# Shaping a minibinder for a Pseudomonas RHS repeat protein

How does a helix grip a row of β-strands? At this site on an RHS repeat domain-containing protein from Pseudomonas aeruginosa, greasy side chains lie among charged ones and backbone polar groups. A binder must cover the former without stranding the latter. All structures and binding outcomes here are computed, and none comes from an experiment.

Target sequence: GNLTQDRAARKLAYDAQGRLQSVSLDGQQVAEYRYNALGQRIVKLTPESVTTYLYGPDGQLLGEAEHDGSGRKLRARYYLWLDLSLIHIS

Starting binder, 80 residues: MSEKEKRLRQIEAILDQLEDVARAVQDASENEQRAAILSPQDIVLGLLGNDFPPLLEARTPDEMLAAVESSRRRVERLRQ

Backbone model:
Amino acid sequence: GNLTQDRAARKLAYDAQGRLQSVSLDGQQVAEYRYNALGQRIVKLTPESVTTYLYGPDGQLLGEAEHDGSGRKLRARYYLWLDLSLIHIS
Amino acid sequence: MSEKEKRLRQIEAILDQLEDVARAVQDASENEQRAAILSPQDIVLGLLGNDFPPLLEARTPDEMLAAVESSRRRVERLRQ
């Protein structure tokens, strides 16, 4: 086998640009990814959750949020970049 | 460019990304993943505060798309 199949029958699929598009385990898709036009990951989908990612104008990741199938929040994170011209701490 | 215009352009970029996210979730819902699961409220609140209530209230991709459109109109009014 190759690296993509060395562990628990995991299969990885990639898009035309070589970016990870989906992961399957034992024949079932367990993750799927979407990207914006700039190639940044904006969505991760699992059977249990949806994760969204937002970026600033300069391309830095500003936040991510994970919700379950009913919309209940599971996790959210904000990323503050210590560029003194961009930080406004309340 | 003025600080107001810099901020408005930042807001527009965030709105464009929220649209991209909503459409991506819509496209991926072929497996009947819940449309109600798109709720980036914490990110919106952290980046935009309370200035765009429709973005904080949206729960589905369709609601987010409508909220983005409403918010774009508000940005255009502020730019005058």

Each mutant is compared with the parent sequence, the best design up to that point. Mutations are always in the binder.

## Gln10 to Glu and Glu32 to Gln

The starting binder has no reliable placement on the target, so its contacts are unknown. What happens when a negative charge moves from helix 2 to helix 1?

Prediction: The mutant is expected to be a much stronger binder and becomes the parent sequence. Glu10 rests against target Leu84, while Gln32 meets target Leu45 and hydrogen-bonds to target Glu32. The amide may relieve repulsion between two acids, though either mutation could be responsible.

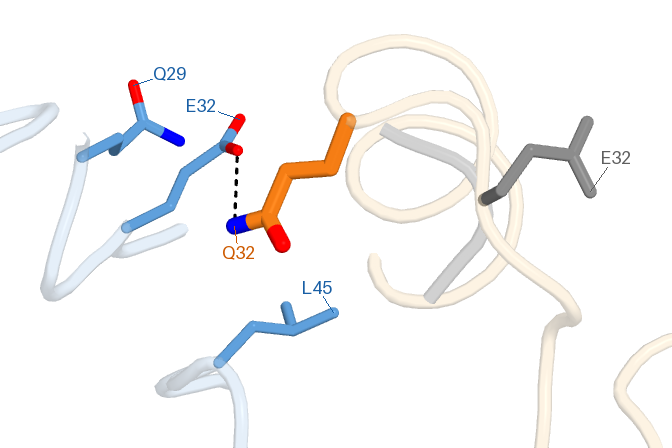
Glu32 to Gln near target Gln29, Glu32 and Leu45, with the old side chain gray, the new one orange and target residues blue. Dashes in these pictures mark polar contacts in a single prediction; the discussion ignores those that don't recur across predictions.

## Leu18 to Lys and Ala24 to Trp

In helix 1, Leu18 touches target Leu54, and Ala24 touches target Arg34, Ile42 and Val43. How do a charge and a large ring fare here?

Prediction: A much weaker binder is expected. Lys18 makes no lasting contact, Trp24 reaches target Glu32 and Leu45, and the binder moves. Lost hydrophobic contact or the ring's bulk could be the cause.

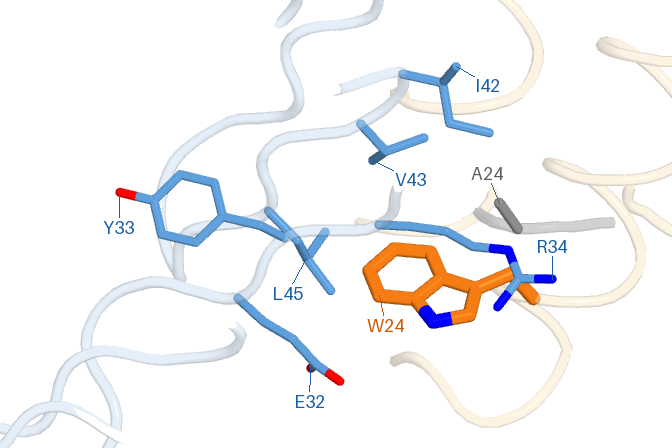
Ala24 to Trp, with target Glu32, Arg34, Val43 and Leu45.

## Gln17 to Leu and Asp42 to Phe

Gln17 lies against target Leu54 and hydrogen-bonds to the target's Tyr55 backbone. Asp42, in helix 2, forms a salt bridge with target Lys73 and a hydrogen bond with target Tyr78. Can hydrophobic side chains substitute?

Prediction: This mutant is expected to be a far weaker binder. It docks differently, with Leu17 around target Leu54 and Tyr78, and Phe42 on target Leu38. Neither side chain can form the old polar bonds, which probably helped set the orientation.

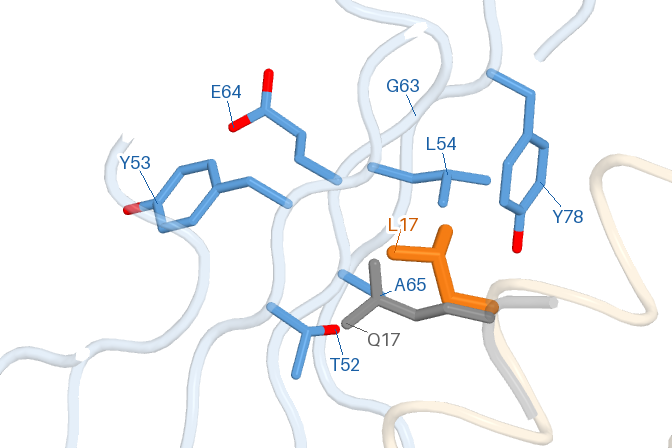
Gln17 to Leu, with target Thr52, Leu54 and Tyr78.

## Lys4 to Asn and Ser39 to Thr

Lys4 touches target Ile89. Ser39 sits against target His67 and Gly71, with a backbone hydrogen bond to the histidine. Do these modest changes matter?

Prediction: The pair is expected to give a weaker binder. Asn4 loses contact, Thr39 only grazes target His67, and the binder shifts. Threonine's extra methyl may crowd a close fit.

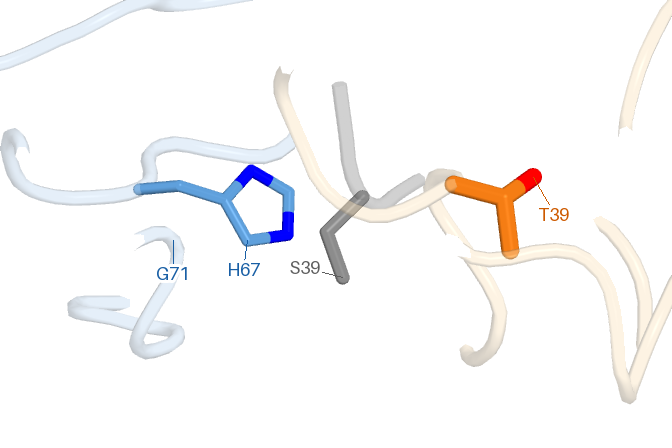
Ser39 to Thr, with target His67 and Gly71.

## Val21 to Phe and Leu47 to Thr

Val21 touches target Thr52. Leu47 contacts target Leu62, Trp81 and Leu82, and shares a backbone hydrogen bond with target Leu84. What if one grows and the other shrinks?

Prediction: The result is expected to be a much weaker binder. Phe21 spreads to target Ile42, Tyr53 and Leu54, but Thr47 disengages and the binder moves. Threonine is probably too short and polar for leucine's hydrophobic patch.

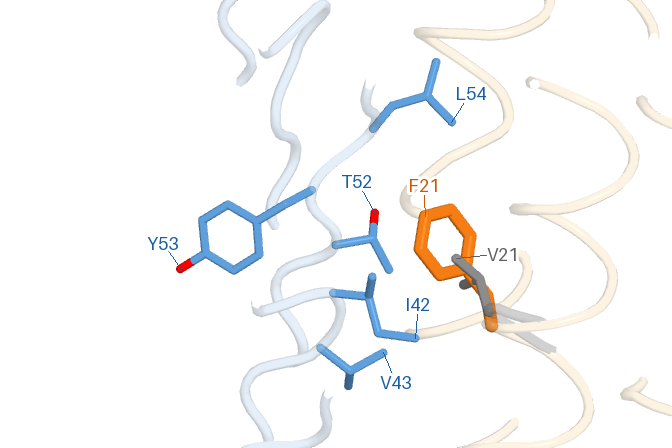
Val21 to Phe, with target Ile42, Thr52 and Leu54.

## Arg34 to Gln and Leu48 to Ile

Binder Arg34 touches target Leu45 and hydrogen-bonds to the target's Thr46 backbone, while Leu48 meets target Leu84. Will an amide and an isomer serve?

Prediction: A weaker binder is expected. Gln34 touches target Gly69 instead, and Ile48 has no stable partner. Shorter reach at 34 or altered branching at 48 may explain it.

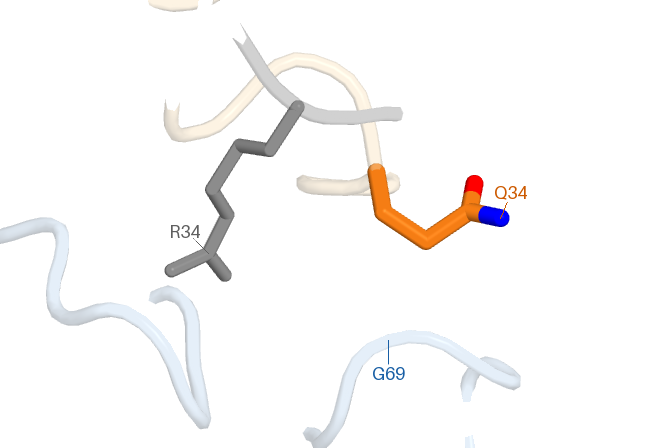
Arg34 to Gln, with target Gly69.

## Val21 to Ala and Leu78 to Met

Val21 rests on target Thr52, and Leu78, in helix 4, on target Leu86. What follows when both lose their branches?

Prediction: The mutant is expected to be a far weaker binder. It cannot be placed reliably, so no contacts explain the result. With the Phe21 mutant, it hints that position 21 prefers a medium size, though both carry second mutations.

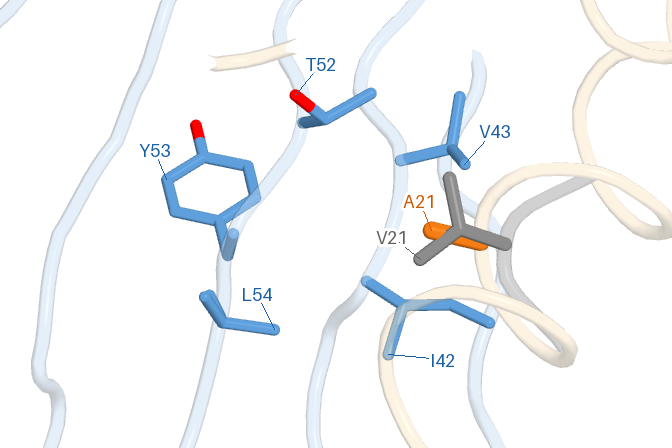
Val21 to Ala, with target Ile42, Val43 and Thr52.

## Gln17 to Phe and Ser39 to Asn

Gln17 bonds to the target's Tyr55 backbone, and Ser39 nestles against target His67. Is there room for larger residues?

Prediction: Together they are expected to make a much weaker binder. No dependable docking emerges. Phenylalanine, like leucine, lacks a side-chain hydrogen-bonding group, and asparagine may crowd position 39.

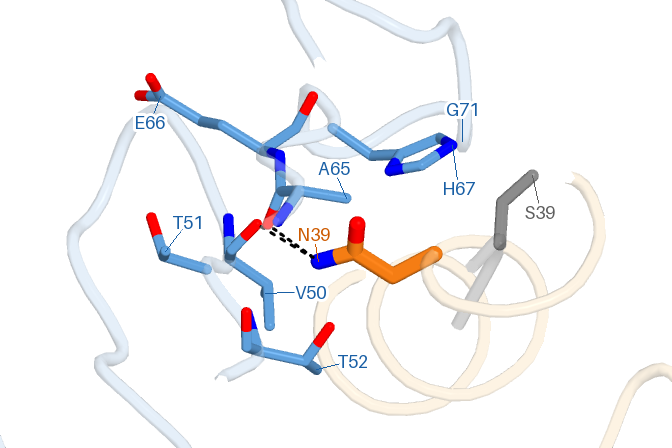
Ser39 to Asn, with target Val50, Thr52 and His67.

## Leu45 to Lys and Gly46 to Lys

Binder Leu45 has no regular target partner, and Gly46 only brushes target Trp81 and Leu82. What do two lysines do in helix 2?

Prediction: This mutant is expected to be a stronger binder, and both lysines pass into the parent sequence. Lys45 stays free, while Lys46 lies against target Tyr78 and Trp81. The binder resettles, bringing Glu10 to target Pro57 and Asp20 to target Asn36. Lysine's long chain suits aromatic faces, and replacing glycine may also steady the helix.

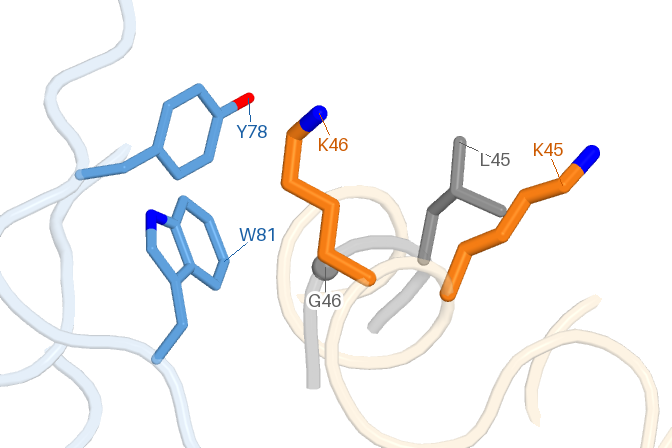
Gly46 to Lys and Leu45 to Lys, with target Tyr78 and Trp81.

## Ala36 to Leu and Leu48 to Thr

Ala36 lightly contacts target Val50 and Thr52, and Leu48 touches target Leu84. Does moving hydrophobic bulk along helix 2 help?

Prediction: A much weaker binder is expected. Leu36 reaches target Val43, Leu45 and Val50, but Thr48 loses contact. Binder Gln32 and Arg34 also lose hydrogen bonds to the target backbone, suggesting that leucine props the helix away.

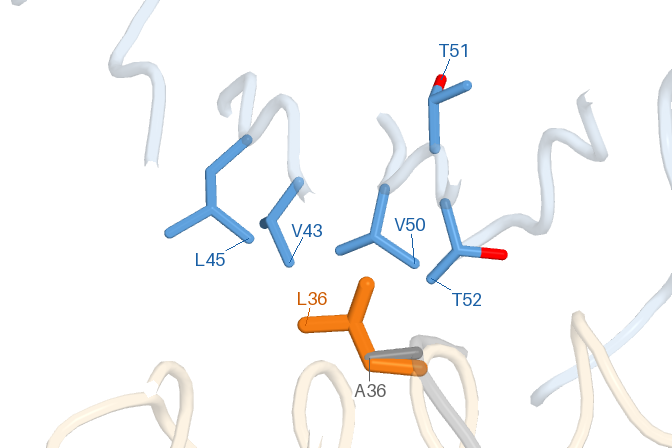
Ala36 to Leu, with target Val43, Leu45 and Val50.

## Ser39 to Pro and Arg74 to Phe

Ser39 now hydrogen-bonds to target Thr52 and the target's Ala65 backbone. Arg74 skims target Leu86. How do two rings compare?

Prediction: The mutant is expected to be a weaker binder. Phe74 settles against target Leu86, but Pro39 keeps only target His67, and the binder shifts. Losing serine's hydroxyl plausibly outweighs the added contact.

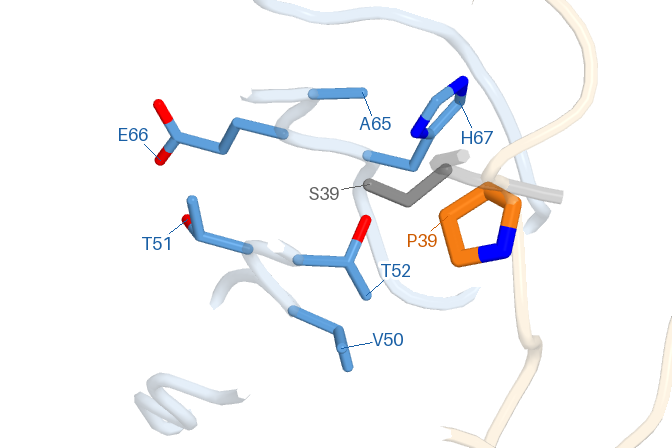
Ser39 to Pro, with target Thr52, Ala65 and His67.

## Ile11 to Met and Leu78 to Gln

Ile11 touches target Leu84, and Leu78 touches target Leu86. Can flexible, unbranched side chains take over?

Prediction: These mutations are expected to give a far weaker binder. Neither new residue holds a contact, and the binder moves. Branched hydrophobic shapes may fit these target leucines better, or support the binder's own fold.

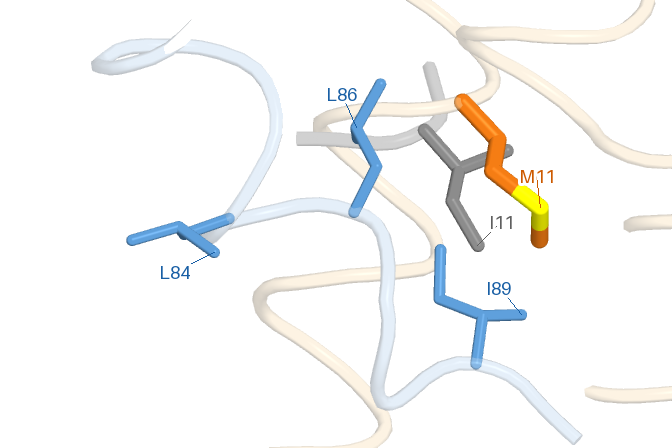
Ile11 to Met, with target Leu84, Leu86 and Ile89.

## Arg34 to Pro and Leu48 to Met

Binder Arg34 now hydrogen-bonds to the target's Gly69 backbone, and Leu48 still meets target Leu84. What do proline and methionine offer?

Prediction: A much weaker binder is expected. Pro34 has no lasting contact, Met48 just grazes target Leu86, and the binder shifts. Proline cannot donate arginine's hydrogen bond and may distort helix 2.

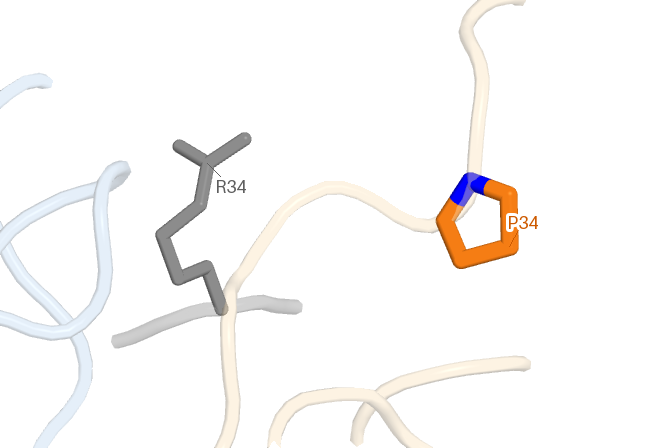
Arg34 to Pro, with no target residue near enough to draw.

## Gln32 to Phe and Ile43 to Met

Gln32 touches target Leu45 and Val50 and bonds to the target's Thr46 backbone. Ile43 lies over target Leu54, Gly63, Glu64 and Tyr78. Will an aromatic ring and a thioether fit?

Prediction: This pairing is expected to be a weaker binder. Met43 keeps the same partners, while Phe32 spreads along target Gln29 to Glu32 and Leu45 to Pro47. The ring's broader contact may not repay the lost hydrogen bond and the displacement of the binder.

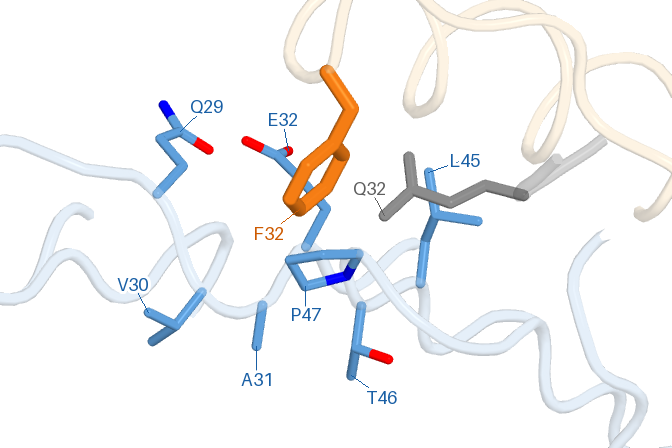
Gln32 to Phe, with target Gln29, Glu32, Leu45 and Pro47.

## Gln17 to Ser and Pro40 to Ala

Gln17 touches target Leu54 and hydrogen-bonds to target Gln40 and the target's Tyr55 backbone. Pro40 rests on target Thr52. What do smaller residues do?

Prediction: The mutant is expected to be a stronger binder and becomes the parent sequence. Ser17 keeps the Leu54 contact and the Tyr55 bond. Ala40, which has the backbone NH that proline lacks, makes a backbone hydrogen bond to target Thr52, while Ser39 gives up its bonds there. Ala13 and Ile14 gain target Gly56 and Leu62, suggesting that helix 1 sits closer. Either mutation could account for the gain.

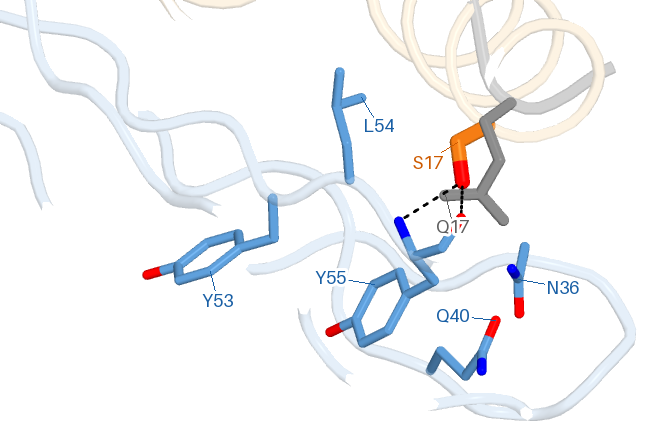
Gln17 to Ser, with target Gln40, Leu54 and Tyr55.

## Ser17 to Tyr and Gln32 to Ile

Ser17 bonds to the target's Tyr55 backbone, and Gln32 touches target Leu45 and Val50. Can a hydroxyl on a ring and a greasy branch replace them?

Prediction: A weaker binder is expected. Tyr17 hydrogen-bonds to target Thr52 instead, and Ile32 only skims its partners. Ile14 and Leu18 lose their target contacts, so the ring may lift helix 1.

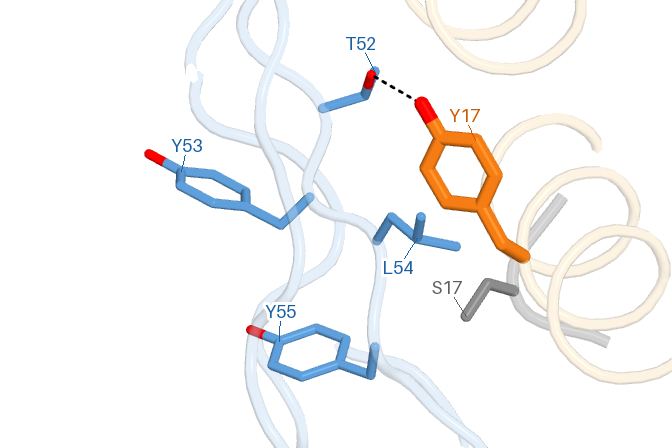
Ser17 to Tyr, with target Thr52, Leu54 and Tyr55.

## Ala24 to Glu and Leu38 to Asn

Ala24 touches target Ile42 and makes a backbone hydrogen bond to target Arg34. Leu38 meets target His67 and Gly71. What does added polarity change?

Prediction: The mutant is expected to be a binder of about equal strength, and the parent sequence is kept. Glu24 retains the backbone bond and target Ile42 but forms no salt bridge, and Asn38 retains target His67. Both positions seem to tolerate polar groups, unless opposing effects cancel.

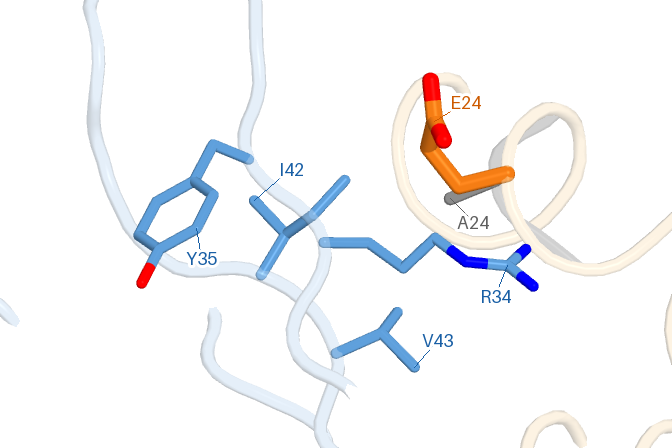
Ala24 to Glu, with target Arg34 and Ile42.

## Ala36 to Lys and Leu38 to Ile

Ala36 sits against target Val50, and Leu38 against target His67 and Gly71. How do a long cation and a shifted branch fare?

Prediction: The outcome is expected to be a much weaker binder. Ile38 keeps both partners and Lys36 adds target Leu45, but Leu18, Asp20 and Val21 lose contacts. As with leucine, extra bulk at 36 may disturb how the helices sit.

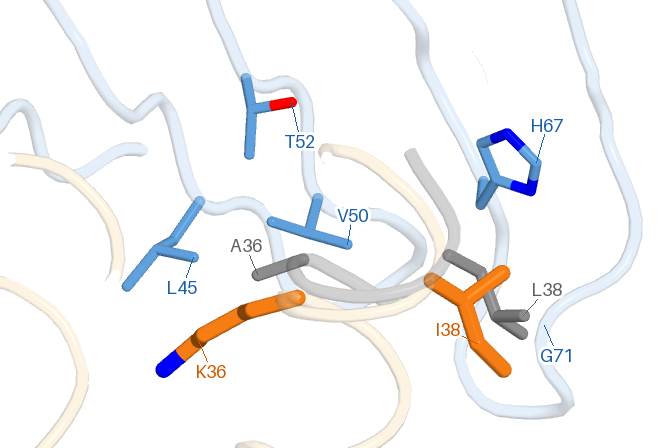
Leu38 to Ile and Ala36 to Lys, with target Leu45, Val50, His67 and Gly71.

## The resulting design

The best design carries Gln10 to Glu, Gln17 to Ser, Glu32 to Gln, Pro40 to Ala, Leu45 to Lys and Gly46 to Lys. It is expected to be a much stronger binder than the start, with a confidently modelled interface.

Final sequence: MSEKEKRLREIEAILDSLEDVARAVQDASENQQRAAILSAQDIVKKLLGNDFPPLLEARTPDEMLAAVESSRRRVERLRQ

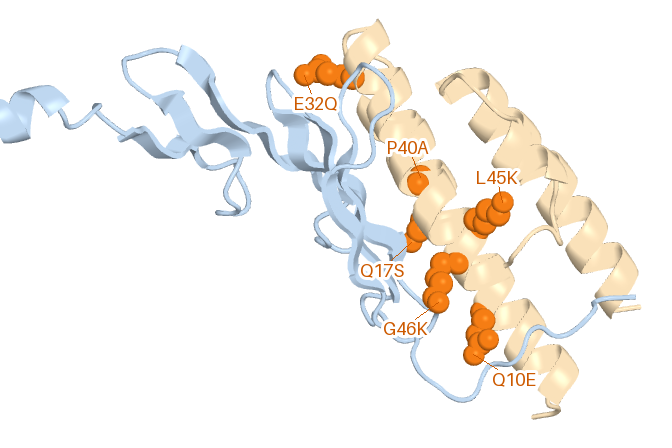
The whole complex, with the target pale blue, the binder pale orange and side chains that differ from the start as orange spheres.

## What this target wants

Every mutant changes two positions, so single-residue preferences are inferences. Along helix 1, the predictions favor aliphatic Ile14, Leu18, Val21 and Val25 over target Leu62, Leu54, Thr52 and Val43. Position 17 does best small and polar, bonding to the target's Tyr55 backbone. Binder Asp20 and Asp27 pair with target Asn36 and Arg34.

Along helix 2, they favor glutamine at 32, alanine at 36 and 40, and serine at 39, close against the target around Val50, Thr52 and His67. Asp42 supplies an acid for target Lys73 and Tyr78, Lys46 lies against that tyrosine, and Ile43 and Leu47 cover target Leu54 and Leu62. Positions 24 and 38 appear to accept polar residues.

The predictions disfavor large rings at 17, 21, 24 and 32, extra bulk at 36 or 39, and replacing binder Arg34, Leu48 or Leu78. Here, a side chain that touches more of the target often comes with lost contacts elsewhere.